The site on the NifU C-terminal domain-containing protein of the NIF FeS cluster assembly system, from Hyphomicrobiales, posed a problem of mixed chemistry. Across a helix, neighboring strands and their loops, nonpolar methionines and prolines lay among positively charged arginines. A binder had to cover this surface while compensating any polar groups it deprived of water.

The target sequence: MTTLDSGGCPRSEGSSASEAETMRLILQAIAEARPGIQADGGDIEFLGLRGHRVEVRLTGKCLTCALAGQTLGAIRRRLMEALDQPVMVVPIME

The starting design, a 92-residue minibinder that met the target mainly through two helices: PSIYRITLKFIIKTKSGEIYNLTLTAEYDENGGPTYKIKSDIKNEKVLSTISLYLMEVFPGPDSTVSKMDLLAFKEMLEEDLKEDIELIYQN

This is the structural model for those sequences.
Amino acid sequence: MTTLDSGGCPRSEGSSASEAETMRLILQAIAEARPGIQADGGDIEFLGLRGHRVEVRLTGKCLTCALAGQTLGAIRRRLMEALDQPVMVVPIME
Amino acid sequence: PSIYRITLKFIIKTKSGEIYNLTLTAEYDENGGPTYKIKSDIKNEKVLSTISLYLMEVFPGPDSTVSKMDLLAFKEMLEEDLKEDIELIYQN
């Protein structure tokens, strides 16, 4: 919080929309994708939303392969339909 | 064989004057797909690994094209990871 350059919480661009509704849709999309990810031996954890970045931790085998890309893409497409705005699902590698 | 491929090619120009090339090729066969191949001159392996996932994520599939919303999302993520403003040039 003390690292902010423009006051208050971390800067939120375009934050006049319902952030609680956006958060709920994100958690729903991740929850719906999670059983398939677990079936493949992995897991996904929501870490946070920053602007249009849906930050997640994706664990399991081959996190940078086509399976990972297809998984994140499916979540992203679902979110783009629900939110009608640019969004990316961003894996945090730590 | 019925292999077909779709290629997405991008040029990233940073404000600091760096120019990077980024290419994704998606290949399909009778067993399905895609299998992705990523080619880039980005040297930071952590950045490249993350950007490769973004690129696979925005790939619209064989029956669609990259939308303006896809390009905006991709550009924003690139700027965040490169920590500077960029010009993203999509070459069809």
């Amino acid at each position: 919080m003390t690292t902010l350059d423009s006051g208050g919480c971390p800067r939120s661009e375009g934050s006049s929309a319902s952030e609680a509704e956006t958060m709920r849709l994100i958690l729903q999309a991740i929850a719906e994708a999670r059983p398939g990810i677990q079936a493949d031996g992995g897991d996904i954890e929501f870490l946070g939303l920053r602007g249009h970045r849906v930050e997640v931790r994706l664990t399991g085998k081959c996190l940078t392969c086509a399976l990972a890309g297809q998984t994140l893409g499916a979540i992203r497409r679902r979110l783009m339909e629900a939110l009608d705005q640019p969004v990316m699902v961003v894996p945090i590698m730590e | 064989p019925s292999i077909y491929r779709i290629t997405l090619k991008f040029i990233i120009k940073t404000k600091s004057g760096e120019i990077y090339n980024l290419t994704l090729t998606a290949e399909y066969d009778e067993n399905g797909g895609p299998t992705y191949k990523i080619k880039s001159d980005i040297k930071n392996e952590k950045v490249l690994s993350t950007i490769s996932l973004y690129l696979m994520e925005v790939f619209p599939g064989p029956d669609s094209t990259v939308s303006k919303m896809d390009l905006l999302a991709f550009k924003e993520m690139l700027e965040e990871d490169l920590k500077e403003d960029i010009e993203l040039i999509y070459q069809n």

All structures and outcomes described here were computed, by evaluating the interfaces of predicted complexes, and none was measured. Each mutation was made in the working design, the best variant up to that point.

## Design 1: E76F

Glu76, in the binder's second helix, formed a hydrogen bond to target His52. E76F was predicted to improve binding and entered the working design. The new ring lay against target His52 and Pro86. A neutral side chain probably suited this spot better than a carboxylate, though the gain need not have come from the ring itself.

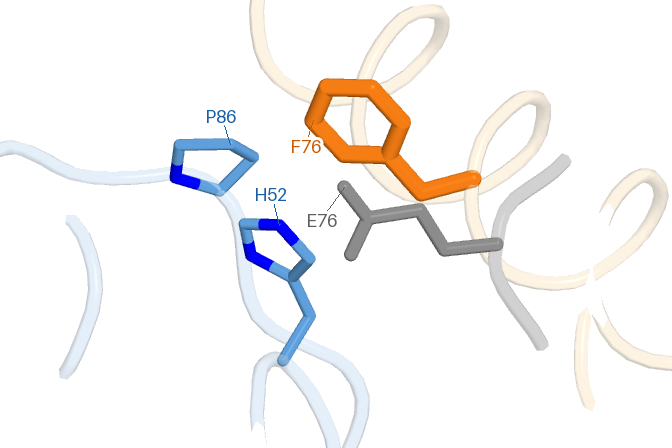
E76F beside target His52 and Pro86, with the old side chain gray, the new one orange and target residues blue. In every panel, a dashed line is a polar contact in that particular model; the discussion ignores those that don't recur across predictions.

## Design 2: D70Q

D70Q replaced a second-helix aspartate that formed a salt bridge with target Arg76. The calculation strongly disfavored the mutation, and it was dropped. No reliable binding pose emerged, so new contacts could not be assigned, but a neutral amide presumably could not replace the charge pair.

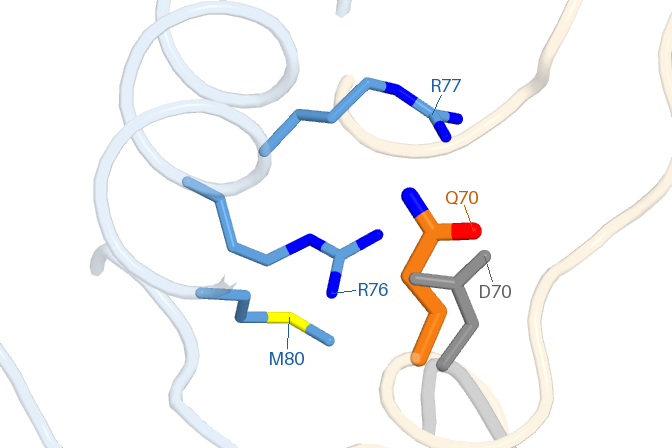
D70Q laid onto the earlier design's pose, near target Arg76, Arg77 and Met80.

## Design 3: D70Y

D70Y exchanged the same partner of target Arg76 for an aromatic residue. It was predicted to weaken binding greatly, and the binder kept Asp70. The variant could not be placed with confidence, suggesting that a ring and hydroxyl were no substitute for the charge.

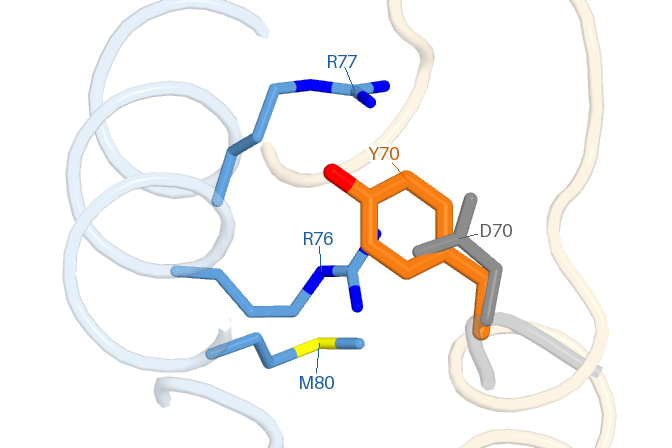
D70Y superimposed on the earlier pose, with target Arg76, Arg77 and Met80.

## Design 4: M69R

Met69, in the binder's second helix, rested against target Met80, Asp84, Gln85 and Pro86. M69R was computed to be highly unfavorable and was discarded. Of those four residues, arginine touched only Met80, also hydrogen-bonding to its backbone. Elsewhere, the backbone of binder Phe59 gained a hydrogen bond to target Arg77, and binder Ala73 traded target Val87 for Met88. The added bonds apparently did not repay the lost loop packing.

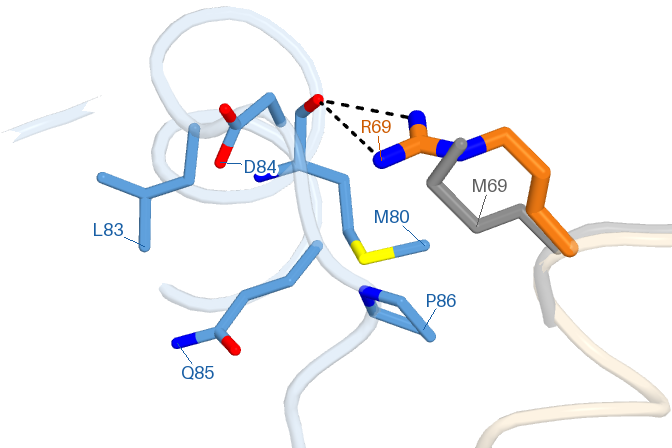
M69R among target Met80, Leu83, Asp84, Gln85 and Pro86.

## Design 5: V58T

V58T put a hydroxyl in place of a methyl group on a first-helix residue that touched target Met88. The calculation favored it, and it was carried forward. Threonine formed a hydrogen bond to target Arg76, and the pose shifted, bringing binder Pro34 against target Ala66 and binder Leu53 against target Met88 and Val90, while binder Glu57 left Met88. Both the new bond and the repacking may have contributed.

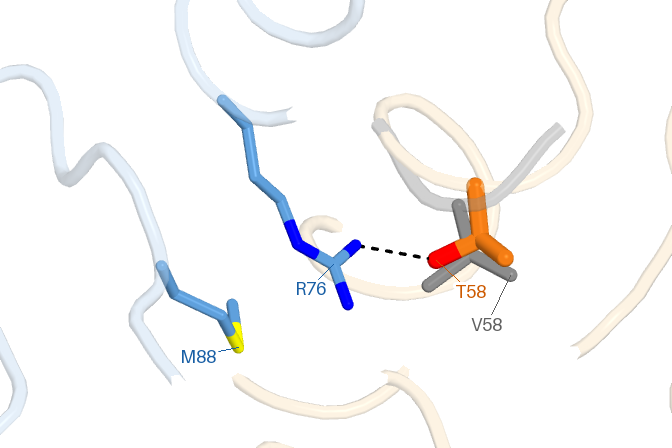
V58T with target Arg76 and Met88.

## Design 6: Y54W

Tyr54, in the binder's first helix, lay against target Met88. Y54W was predicted to strengthen binding and joined the working design. Tryptophan had the same single partner, so the contacts alone did not explain the gain. Its broader ring may have covered the polarizable methionine side chain more fully.

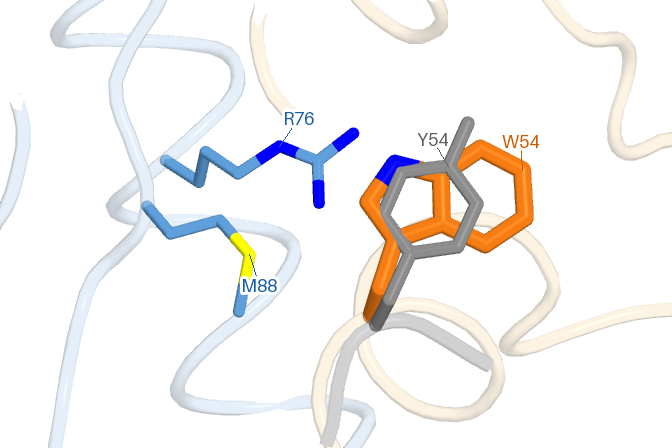
Y54W near target Arg76 and Met88.

## Design 7: T58D

T58D placed a carboxylate where binder Thr58 had hydrogen-bonded to target Arg76. It was predicted to impair binding, so threonine stayed. Aspartate did form a salt bridge with the arginine, but binder Glu57 and Asp70 already engaged that residue. A third acid may have cost more in desolvation and repulsion than it returned.

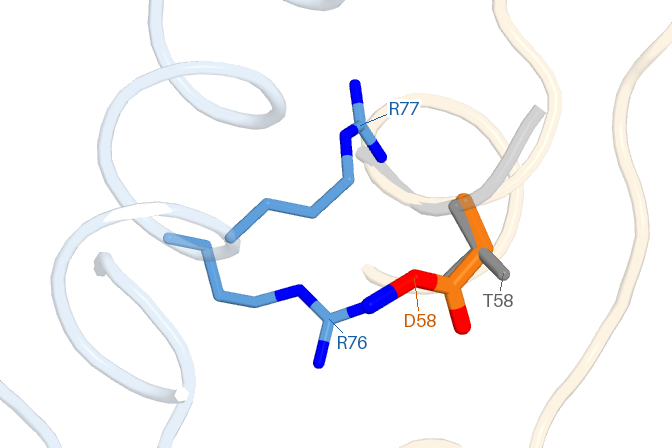
T58D beside target Arg76 and Arg77.

## Design 8: M77S

Met77, in the binder's second helix, contacted target Arg53 and Met88. M77S left predicted binding about the same and was not adopted. Serine gave up that packing, but its backbone hydrogen-bonded to target Arg53, as did binder Thr50, while binder Lys46 came close to the arginine's like charge. These gains and losses plausibly canceled.

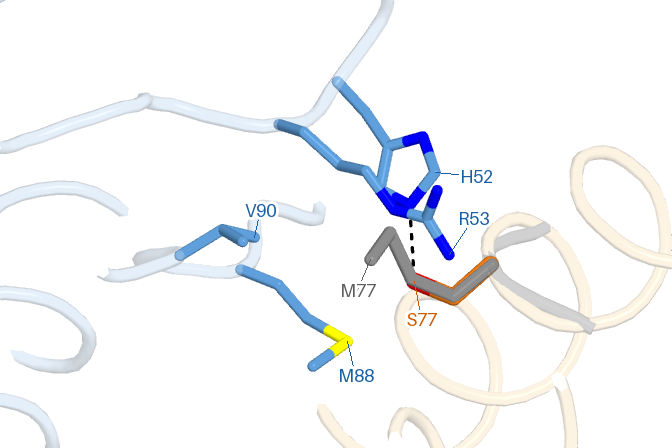
M77S with target His52, Arg53, Met88 and Val90.

## Design 9: P34L

P34L altered a binder loop residue that touched target Ala66. The mutation was computed to be roughly neutral, and proline remained. Leucine met the same alanine, whose lone methyl group probably offered a larger side chain little more to bury.

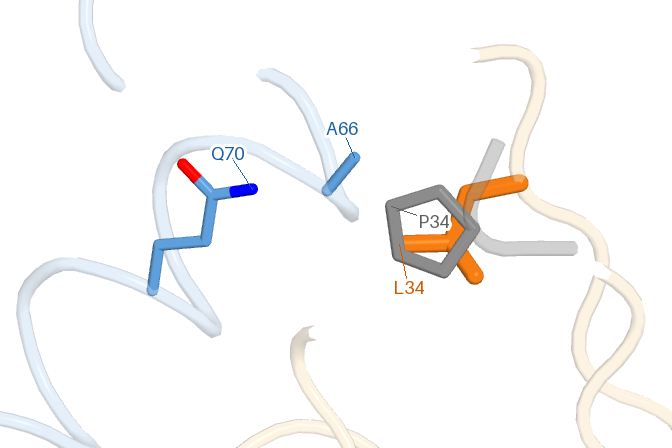
P34L near target Ala66 and Gln70.

## Design 10: L72E

Leu72, in the binder's second helix, leaned on target Pro86. The calculation was largely indifferent to L72E, and the working design kept leucine. Glutamate preserved the proline contact, perhaps through its methylene groups, leaving its charge in water.

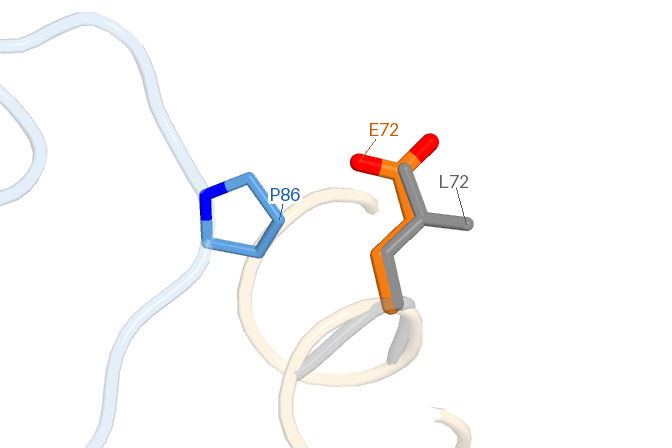
L72E beside target Pro86.

## Design 11: M69G

M69G removed the binder side chain that spanned target Met80, Asp84, Gln85 and Pro86. It was predicted to weaken binding and was set aside. Glycine only grazed Met80 and Pro86. Lost packing was the likely cause, possibly compounded by glycine's low helix propensity.

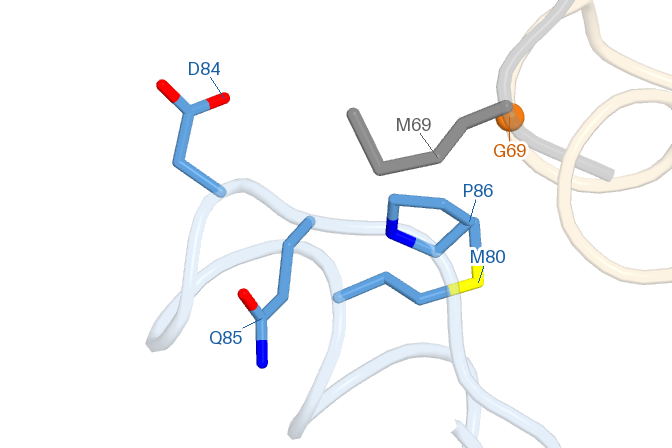
M69G with target Met80, Asp84, Gln85 and Pro86.

## Design 12: W54V

W54V substituted a small branched side chain for the binder indole lying on target Met88. The result was computed to be unfavorable, and tryptophan was retained. Valine still reached Met88, which binder Glu57 now touched too, but target Arg76 lost its salt bridge to Glu57 and its hydrogen bond to binder Thr58. The large ring may therefore have supported the neighboring polar contacts.

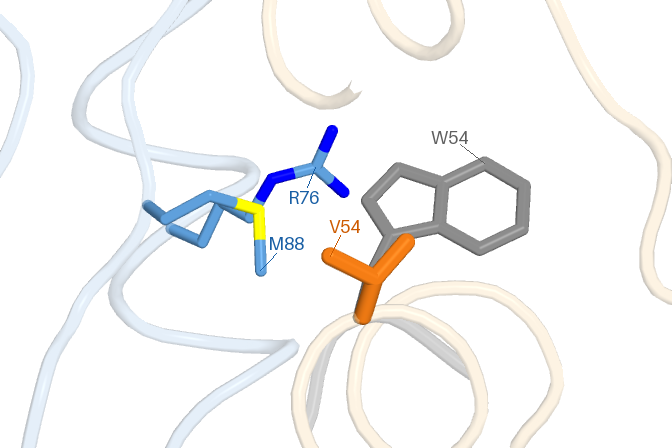
W54V near target Arg76 and Met88.

## Design 13: M77N

M77N introduced a short amide where binder Met77 met target Arg53 and Met88. It was predicted to impair binding severely and was not kept. Asparagine touched only Met88, the pose shifted, and binder Glu57 lost contact with target Gly73. Since serine had been tolerated, losing methionine was not a sufficient explanation. The amide may have been buried without the compensating hydrogen bonds seen in the serine variant.

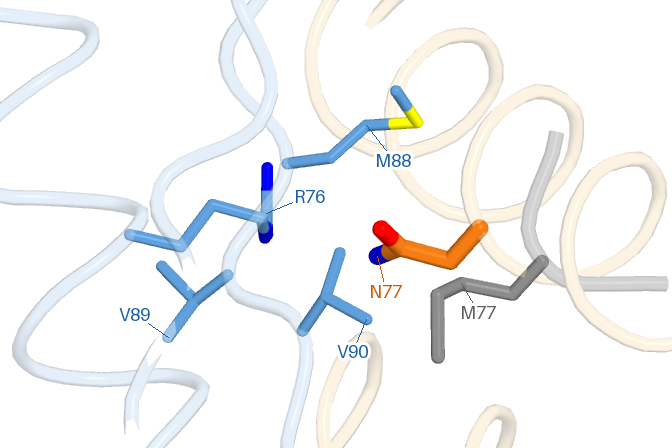
M77N with the old binder laid onto the new pose, showing target Arg76, Met88, Val89 and Val90.

## Design 14: E57Y

Glu57, in the binder's first helix, touched target Leu72 and Gly73, formed a salt bridge with target Arg76 and hydrogen-bonded to the backbone of target Val89. E57Y was heavily disfavored by the calculation, so glutamate stayed. Tyrosine kept a bond to that backbone and contacted target Gly69, Leu72, Arg76 and Met88, while the backbone of binder Met77 gained a hydrogen bond to target Arg53. However, Arg76 lost both the salt bridge and its bond to binder Thr58, which probably outweighed the additions.

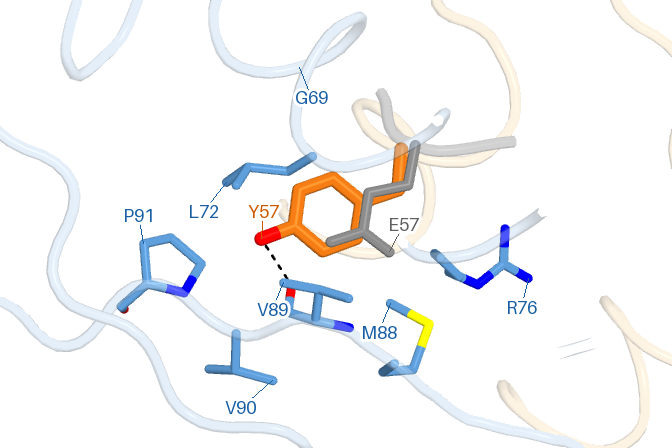
E57Y among target Gly69, Leu72, Arg76, Met88, Val89, Val90 and Pro91.

## Design 15: F76Q

F76Q replaced the binder ring that sat against target His52 and Pro86. Predicted binding was essentially unchanged, and phenylalanine remained. Glutamine touched only His52. That it served about as well suggested that the earlier gain at this position owed more to removing glutamate's charge than to aromatic packing.

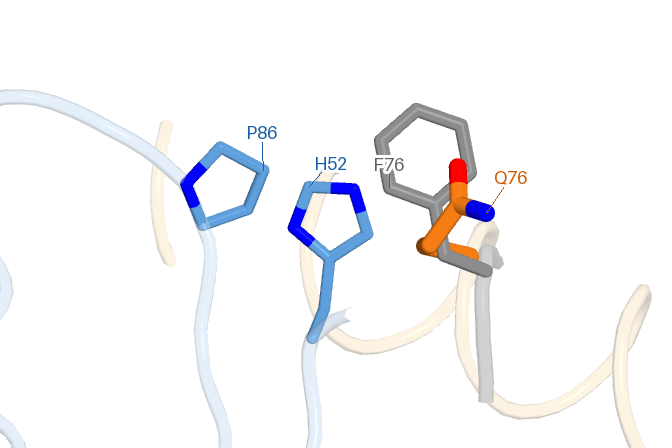
F76Q beside target His52 and Pro86.

## Design 16: D70I

D70I put a branched hydrocarbon in place of the binder aspartate paired with target Arg76. It was computed to be very unfavorable and was rejected. As with glutamine and tyrosine, the prediction gave no trustworthy pose, pointing to the missing carboxylate as the likely common cause.

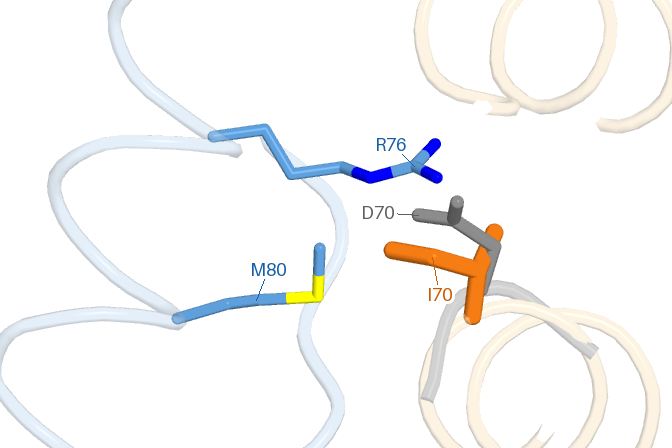
D70I overlaid on the earlier pose, near target Arg76 and Met80.

## What the target wanted

The best design carried E76F+V58T+Y54W. Its interface was modeled with confidence, and it was predicted to bind far better than the start.

Its sequence: PSIYRITLKFIIKTKSGEIYNLTLTAEYDENGGPTYKIKSDIKNEKVLSTISLWLMETFPGPDSTVSKMDLLAFKFMLEEDLKEDIELIYQN

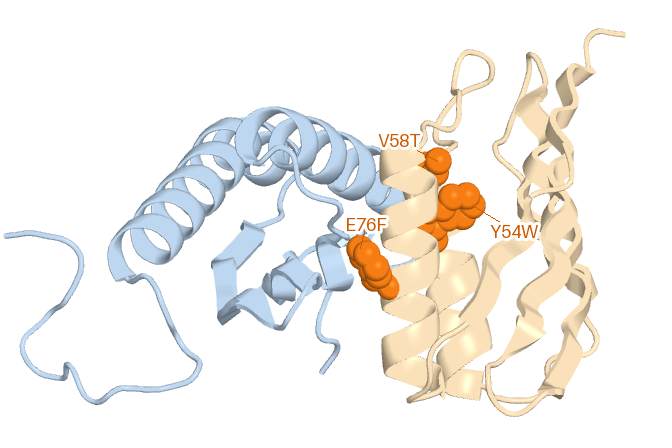
The whole final complex, with the target pale blue, the binder pale orange and the side chains changed by E76F+V58T+Y54W as orange spheres.

Above all, the predictions favored a polar network around target Arg76: carboxylates at binder positions 57 and 70, and a neutral hydroxyl at 58. Beside it they favored a large aromatic residue at binder position 54, over target Met88, and methionine at binder position 69, reaching from target Met80 to Pro86. Binder position 76 did best uncharged, as either phenylalanine or glutamine, while binder positions 34 and 72 each tolerated the one substitution tried. Binder Glu80 and Asp81 paired with target Arg53, but their contribution went untested.

The calculations argued against removing either acid from target Arg76 or adding a third, shrinking binder residue 54, and placing arginine or glycine at binder position 69. Binder position 77 accepted methionine or serine but not asparagine, so tolerance of one small polar residue was no guide to another.